Mutating a minibinder against a LicD family protein

The target is a LicD family protein from Spirochaetota: MARCKPIQNPRQLLENMVIIRDILVSNNIRCFLHFGTLLGAIREKNFIPHDDDADLGVFINDFDKVIDLLPVFLSHGFEFNSQRFGRLLQFIRNDEQVDIFFVTQTWGLFGKKWAIDERTTVPYKFLSDFEITNFLGYDFLIPKQPERLMRNLYGRTWQIPLKNIPSRTNLSWRIKKLLLHPDKIIFYIFRFINTQKRKLFKNGG

The starting minibinder is: MEKLTKKEQEVLELAMKLPGDEGKEDPIKDYFYARRRGDEERVRESMREIISGFPNSKDLAEFLAALKAADK

Structure prediction before any mutation:
Amino acid sequence: MARCKPIQNPRQLLENMVIIRDILVSNNIRCFLHFGTLLGAIREKNFIPHDDDADLGVFINDFDKVIDLLPVFLSHGFEFNSQRFGRLLQFIRNDEQVDIFFVTQTWGLFGKKWAIDERTTVPYKFLSDFEITNFLGYDFLIPKQPERLMRNLYGRTWQIPLKNIPSRTNLSWRIKKLLLHPDKIIFYIFRFINTQKRKLFKNGG
Amino acid sequence: MEKLTKKEQEVLELAMKLPGDEGKEDPIKDYFYARRRGDEERVRESMREIISGFPNSKDLAEFLAALKAADK
């Protein structure tokens, strides 16, 4: 189950983001503010109240470089995890989590797009150019049209904080999540079946 | 039908001695087979599954160091 602990120490979380940025930049890996962290940077000039992690984006072509750097991240005190169905790695240091999402070029009905997580795509133009913003005293890359991207992701009311965050401990939320995302169940079942089928049909391996 | 090289088998055996998800053998084999085929998407998928199967990052780092050494 994913970690869902709220931010306890925003300064520690920011420190973690800066260490990650510096390691990635030193190795010629571009990273940028993503999802709720980008939203917070634009709307709040801070982390979003009651958020539980920070989000960075990295292009998929740098995935192997990031994996090669995990011992460097470990030497700075990071621990790692991943999500089976997500396109992310989780970096935890001193109880504060940064997620790195690996964005991938894909195709939509009317042209090229970016898949920015397992289920979300955005028009190709939104991750084609970047600018620098100062976030809490440090420079980070953001997409060049950040307000338009936020409107694309969160709708016309993106500037108004949403109140409908499901409780992770509520049983009705768990049932609601299953009903809203039945393909996750199906995907997990297919992965399980394929794993067992692979074992059953091996010859001598 | 696919058979692991001696180096690959040694890396797998190291991983199976470390704590973790009892099913991590299959993702590690899939990683090696995908590498051999040049299937970059499957390599990345297998690596994410491997990472999720290690309960602590020191053991993961030990495995990754062994994995990198075996690629030589």
């Amino acid at each position: 189950m994913a970690r869902c602990k709220p931010i306890q120490n925003p300064r520690q979380l920011l420190e973690n983001m800066v260490i990650i940025r510096d390691i990635l930049v030193s190795n010629n890996i571009r990273c940028f503010l993503h999802f709720g962290t980008l939203l917070g940077a634009i709307r709040e000039k801070n982390f979003i109240p009651h958020d539980d992690d920070a989000d960075l984006g990295v292009f998929i072509n740098d995935f192997d470089k990031v994996i090669d750097l995990l011992p460097v991240f470990l030497s700075h005190g990071f621990e790692f995890n991943s999500q089976r169905f997500g396109r992310l790695l989780q970096f935890i240091r001193n109880d504060e989590q940064v997620d790195i999402f690996f964005v991938t070029q894909t195709w939509g009905l009317f042209g090229k797009k970016w898949a920015i997580d397992e289920r979300t795509t955005v028009p190709y133009k939104f991750l084609s150019d970047f600018e620098i913003t100062n976030f809490l005293g440090y420079d980070f890359l953001i997409p060049k049209q950040p307000e338009r991207l936020m409107r694309n992701l969160y709708g016309r009311t993106w500037q108004i904080p949403l109140k409908n965050i499901p409780s992770r401990t509520n049983l009705s939320w768990r049932i609601k999540k299953l009903l809203l995302h039945p393909d996750k169940i199906i995907f997990y079942i297919f992965r399980f079946i394929n794993t067992q089928k692979r074992k059953l049909f091996k010859n001598g391996g | 039908m696919e058979k692991l090289t001696k180096k690959e088998q040694e890396v797998l055996e190291l991983a199976m001695k470390l704590p973790g998800d009892e099913g991590k053998e299959d993702p590690i084999k899939d990683y090696f087979y995908a590498r051999r085929r040049g299937d970059e998407e499957r390599v990345r998928e297998s690596m994410r599954e491997i990472i999720s199967g290690f309960p602590n990052s020191k053991d993961l780092a030990e495995f990754l160091a062994a994995l990198k050494a075996a690629d030589k």

All structures and effects on binding here are a model's predictions, presumably reasonable ones, and none has been measured.

The first trial puts p.Glu45Tyr/p.Lys68Gly into the binder, and the variant's affinity is estimated to be far lower than that of the starting design, which remains the running best. Binder Glu45 has no lasting partner, and Lys68 only grazes target Asp68. The mutant cannot be placed reliably on the target. Glycine may weaken helix 4, but the two mutations cannot be judged separately.

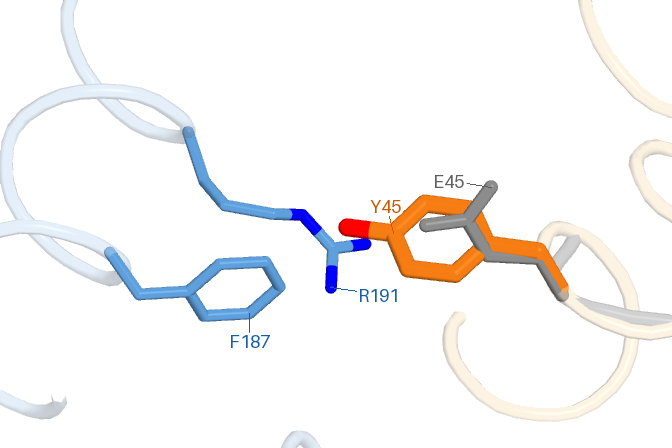
The p.Glu45Tyr mutation laid onto the earlier pose near target Phe187 and Arg191, with the old side chain gray, the new one orange and target residues blue. Throughout, dashed lines are the polar contacts of just the one model drawn; the text goes by what most predictions agree on, which may be fewer bonds.

With p.Arg48Gln/p.Leu60Trp, the complex is predicted to be looser than with the running best. Binder Arg48 and Leu60 originally rest against target Phe63 and Phe80, respectively. Shortening one and enlarging the other may disturb either contact, and no dependable binding mode emerges.

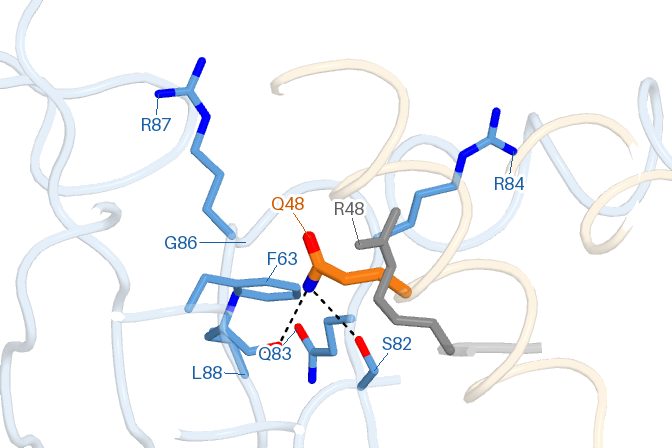
The p.Arg48Gln site with target Phe63, Ser82, Arg87 and Leu88.

Relative to the running best, p.Glu45Ala is predicted to disfavor complex formation. The binder's placement becomes uncertain, although its Glu45 has no steady contact to lose, so the contacts do not explain this result.

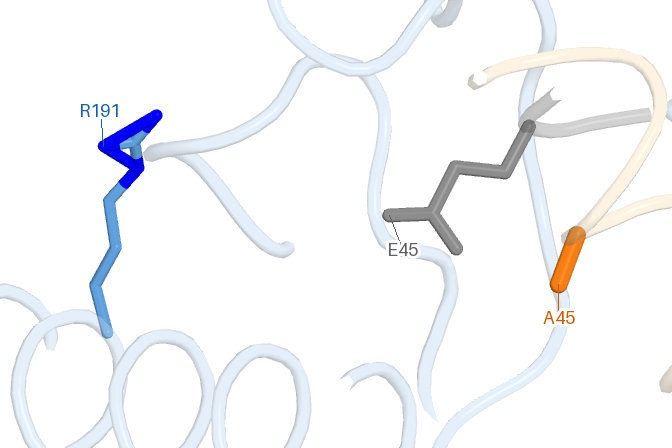
The p.Glu45Ala site with target Arg191.

The p.Ile51Ala variant is expected to underperform the running best by a wide margin. Binder Ile51, in helix 3, lies against target Asn81 and Ser82, and with alanine there is no well-defined complex. A methyl group is probably too small to preserve that packing.

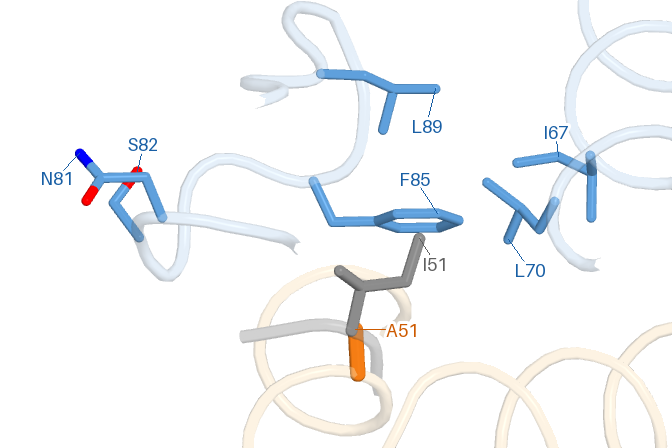
The p.Ile51Ala site with target Asn81, Ser82 and Leu89.

The affinity of the p.Leu60Tyr variant is estimated to be far below that of the running best. Leucine at this helix 4 position meets target Phe80, whereas tyrosine leaves the binder without a convincing placement. The larger ring and its hydroxyl may fit poorly against this nonpolar surface.

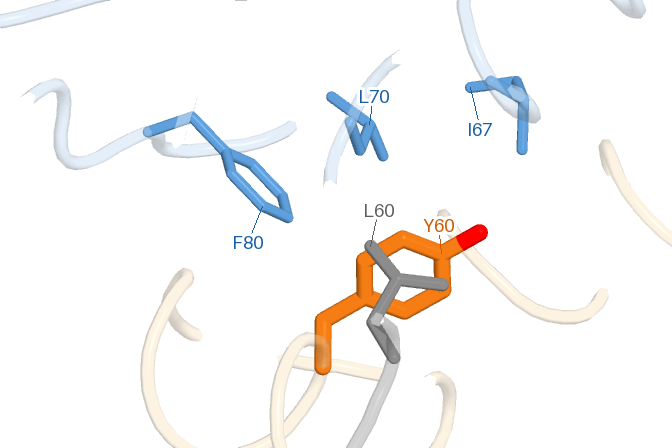
The p.Leu60Tyr site with target Ile67, Leu70 and Phe80.

The binder bearing p.Asp21Ile/p.Ser57Tyr is predicted to form a much looser complex than the running best. Its loop residue Asp21 has no regular partner at this stage, but Ser57 in helix 4 sits against target Glu79 and Phe80 and hydrogen-bonds to the Phe80 backbone. The mutant has no trustworthy pose. Tyrosine is unlikely to reproduce serine's short-range bond, though the loop mutation may also contribute.

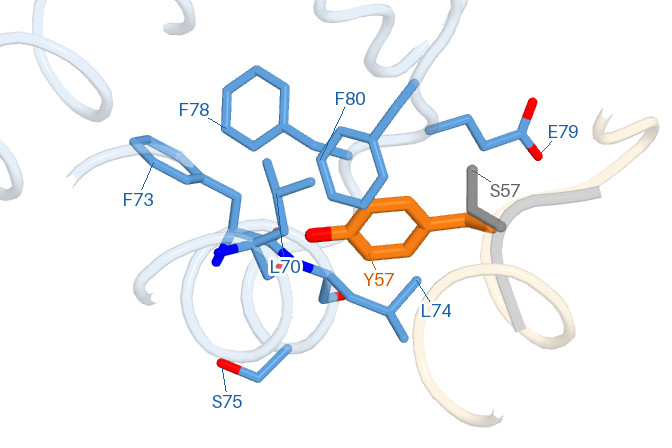
The p.Ser57Tyr mutation laid onto the earlier pose near target Leu74, Glu79 and Phe80.

Compared with the running best, p.Arg48Phe is predicted to favor complex formation strongly. Arginine at this helix 3 position packs only against target Phe63. With phenylalanine the binder shifts, and the ring also reaches target Arg87, Leu88, Leu89 and Phe102. This largely hydrophobic pocket presumably suits an aromatic ring better than a charged group. The variant becomes the running best.

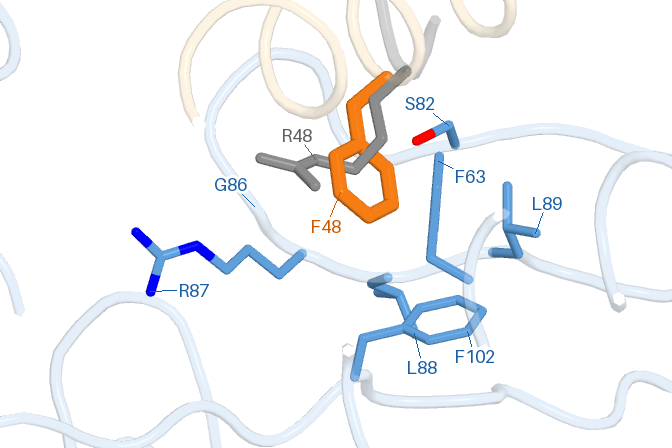
The p.Arg48Phe site with target Phe63, Arg87, Leu88, Leu89 and Phe102.

On this new background, p.Arg42Glu/p.Glu45Ala is expected to roughly match the running best, and is not kept. The pose moves, binder position 42 loses a glancing contact with target Asn194, and position 45 still has no partner. The earlier cost of Ala45 is not apparent here, perhaps because Phe48 now steadies the complex.

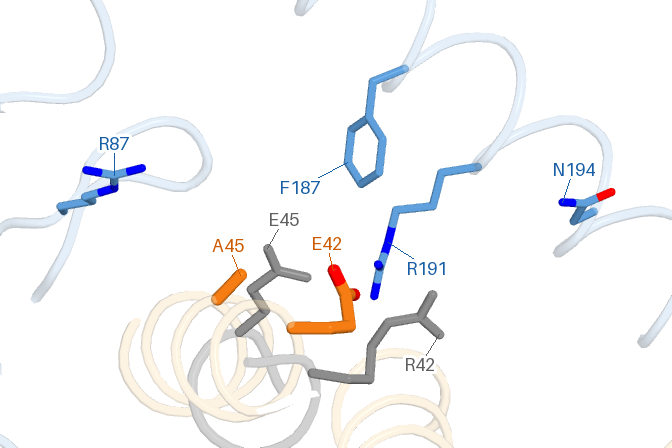
The p.Arg42Glu/p.Glu45Ala sites with target Arg87, Phe187, Arg191 and Asn194.

For p.Ile51Phe/p.Leu60Phe, estimated affinity falls far below that of the running best. Binder Ile51 now packs against target Leu89 as well as Asn81 and Ser82, and Leu60 against target Phe80. With rings at both positions, no reliable arrangement is found. Crowding is a plausible cause, at either site or both.

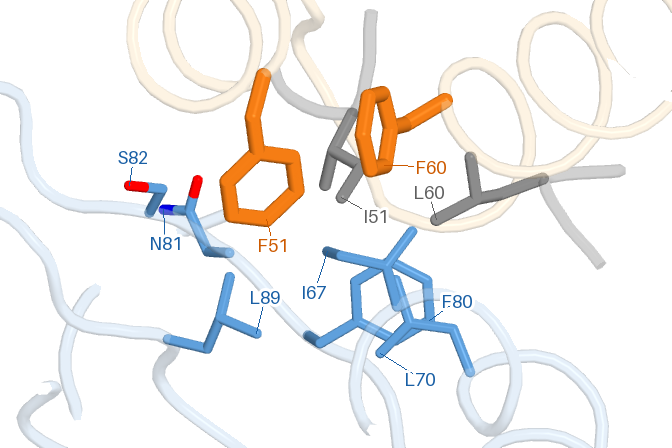
The p.Ile51Phe/p.Leu60Phe sites with target Phe80, Asn81, Ser82 and Leu89.

The modelled complex with p.Arg44Ser is likely looser than with the running best. Binder Arg44, in helix 3, spans target Ile60 and Phe63, while serine keeps only Phe63 in an altered pose. The arginine seems useful for its reach and packing surface.

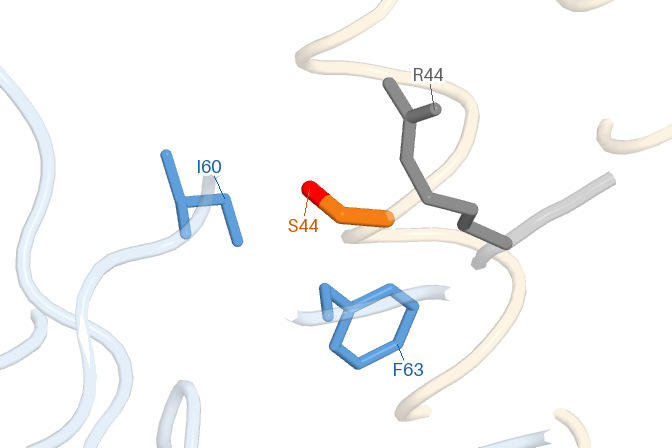
The p.Arg44Ser site with target Ile60 and Phe63.

Relative to the running best, p.Glu41Asp/p.Ile51Leu is predicted to disfavor binding strongly. Binder Glu41 forms a salt bridge with target Arg87, but the shorter aspartate merely brushes target Lys202 as the binder moves. Leu51 retains target Ser82 and loses Asn81 and Leu89. Both mutations are chemically conservative, yet each gives up an interaction, so either could be responsible.

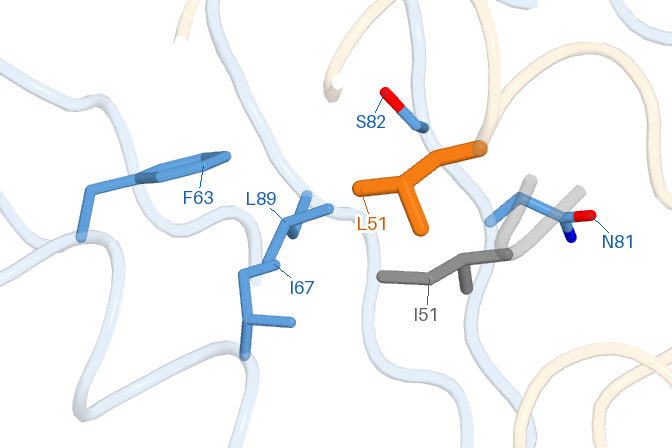
The p.Ile51Leu site with target Asn81, Ser82 and Leu89.

The pair p.Asp26Glu/p.Arg42Gly is computed to stand about level with the running best, which is retained. Binder position 26, in helix 2, has no consistent contact with either side chain, and Gly42 sacrifices only the marginal approach to target Asn194.

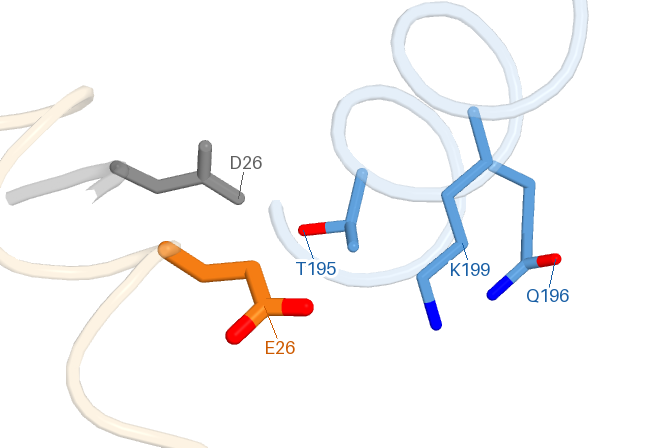
The p.Asp26Glu site with target Thr195, Gln196 and Lys199.

The p.Phe48Lys/p.Leu64Phe variant's affinity is estimated to be much lower than that of the running best. Binder Phe48 occupies the pocket around target Phe63, while Leu64 only skims target Ile67 and Leu70. The mutant cannot be positioned with confidence. Putting a charge back at 48 is the likelier cause, though this trial does not isolate it.

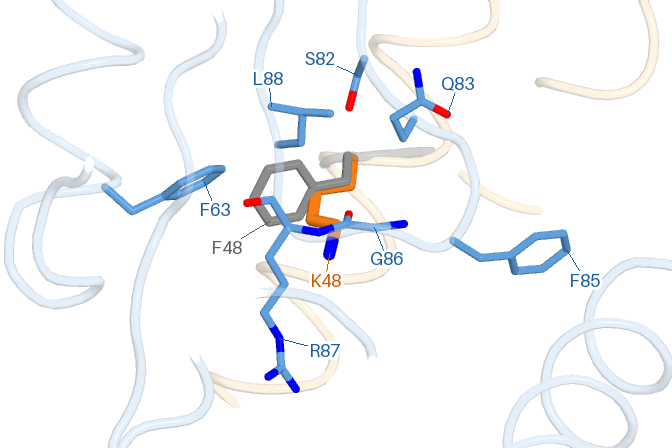
The p.Phe48Lys mutation laid onto the earlier pose near target Phe63, Arg87 and Leu88.

With p.Ser46Thr/p.Ser52Ala, the complex is predicted to be about as tight as with the running best, and the pair is not carried forward. Binder position 46 has no stable contact before or after. Ser52 lightly touches target Asn81 and Ser82, and alanine adds only an equally faint contact with Arg84.

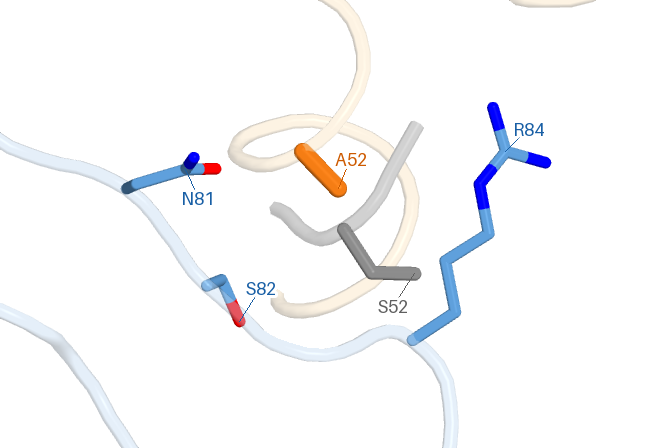
The p.Ser52Ala site with target Asn81, Ser82 and Arg84.

Against the running best, p.Phe48Trp is predicted to disfavor complex formation sharply. Tryptophan keeps all of phenylalanine's packing partners and adds target Arg84. Elsewhere, binder Leu64 settles against target Ile67, but Leu60 comes away from target Phe80. The larger ring may be accommodated only at the expense of the fit along helix 4.

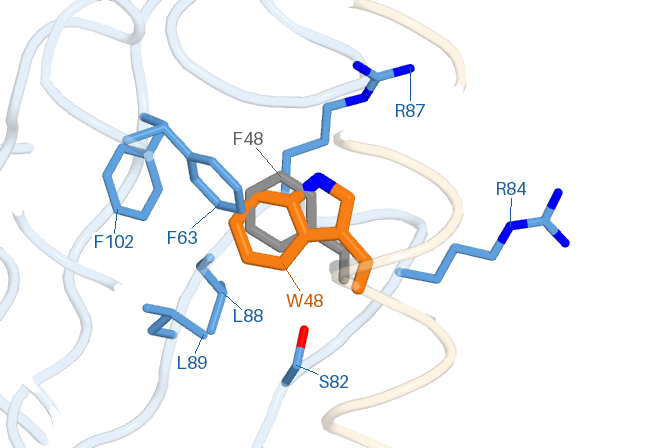
The p.Phe48Trp site with target Phe63, Arg84, Leu89 and Phe102.

The combination p.Ser52Ala/p.Ala61Val is expected to outperform the running best, and takes its place. The backbone of binder Ala52 now hydrogen-bonds to target Ser82. In helix 4, where Ala61 scarcely reaches target Leu74, valine covers the nonpolar patch of Leu70, Pro71 and Leu74. Since Ala52 makes little difference alongside Thr46, valine probably contributes, but it is not tested alone and the two may cooperate.

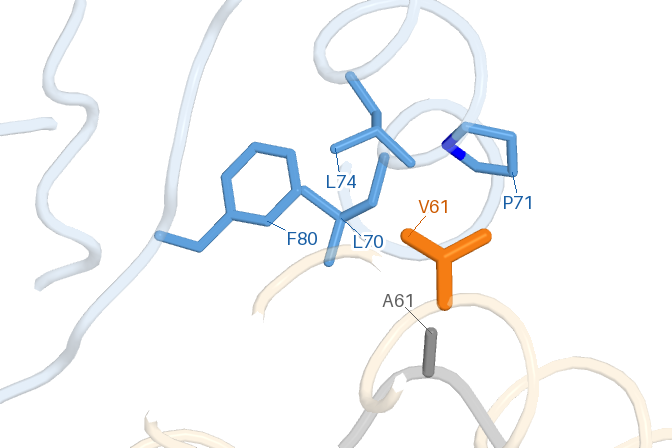
The p.Ala61Val site with target Leu70, Pro71, Leu74 and Phe80.

The estimated affinity of p.Asp30Glu/p.Glu45Asp is close to that of the new running best, so neither mutation is kept. Binder position 30 stays unengaged, while Asp45 comes to rest against target Arg84. As the pose changes, binder Lys58 gains target Leu74 and Ile51 loses target Leu89, and these changes may offset each other.

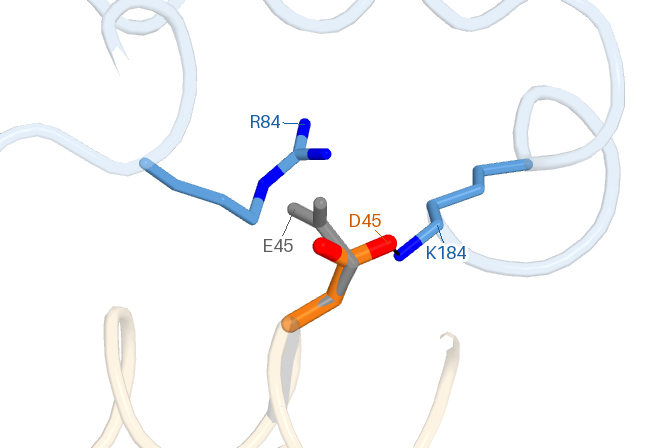
The p.Glu45Asp site with target Arg84 and Lys184, the old binder laid onto the new pose.

The complex with p.Arg44Trp/p.Glu49Asp is predicted to be about as stable as with the running best, which stays in place. Binder Trp44 covers target Ile60 and Phe63 as arginine does, consistent with size mattering more than charge there. Asp49 keeps glutamate's packing against target Arg84 and adds a salt bridge. In the adjusted pose, binder Glu45 and Phe48 also meet Arg84, and Phe48 packs against target Ser82. However, binder Asp21 loses its own bridge to Arg84, so the net effect may be an exchange of partners.

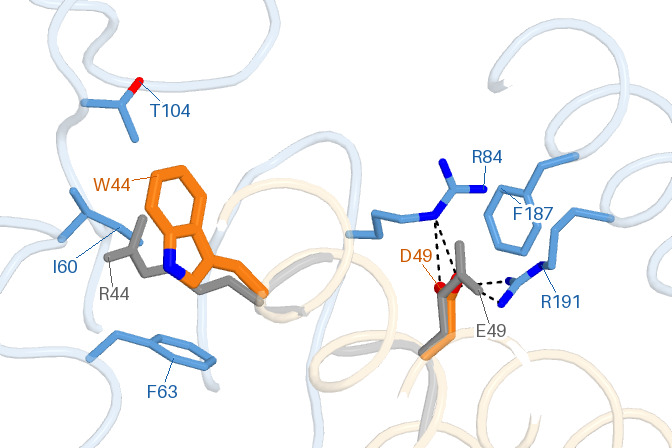
The p.Arg44Trp/p.Glu49Asp sites with target Ile60, Phe63 and Arg84, the old binder laid onto the new pose.

The best design overall carries p.Arg48Phe/p.Ser52Ala/p.Ala61Val. It has a confidently modelled interface and is predicted to bind far better than the start. Its sequence is: MEKLTKKEQEVLELAMKLPGDEGKEDPIKDYFYARRRGDEERVRESMFEIIAGFPNSKDLVEFLAALKAADK

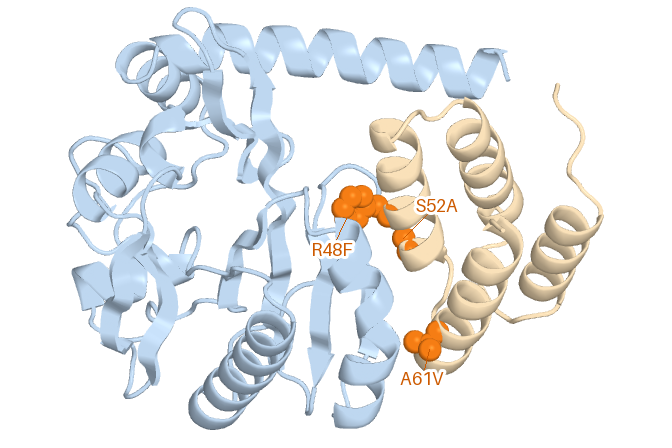
The whole final complex, with the target pale blue, the binder pale orange and the side chains from p.Arg48Phe/p.Ser52Ala/p.Ala61Val as orange spheres.

For this target, the predictions favor closely sized nonpolar side chains on binder helices 3 and 4. The clearest preference is phenylalanine at 48, in the pocket lined by target Phe63, Leu88, Leu89 and Phe102. Around it they favor isoleucine at 51 against target Asn81, Ser82 and Leu89, leucine at 60 against target Phe80, and a large side chain at 44 across target Ile60 and Phe63. Binder Val61, on the patch around target Pro71, is favored together with Ala52.

The best model also retains binder Met47 against target Phe63 and Ile67, and the small Ser57 bonded to the target Phe80 backbone. Salt bridges run from binder Asp21, Glu41 and Lys68 to target Arg84, Arg87 and Asp68, respectively. None of these positions is tested alone. Binder positions 26, 30, 42 and 46 appear tolerant of the mutations tried.

The predictions argue against shrinking 44 or 51, and against tryptophan at 48 or tyrosine at 60. Less directly, the paired mutations caution against polar side chains at 48, other shapes at 51, other rings at 60, bulk at 57 and a shorter acid at 41.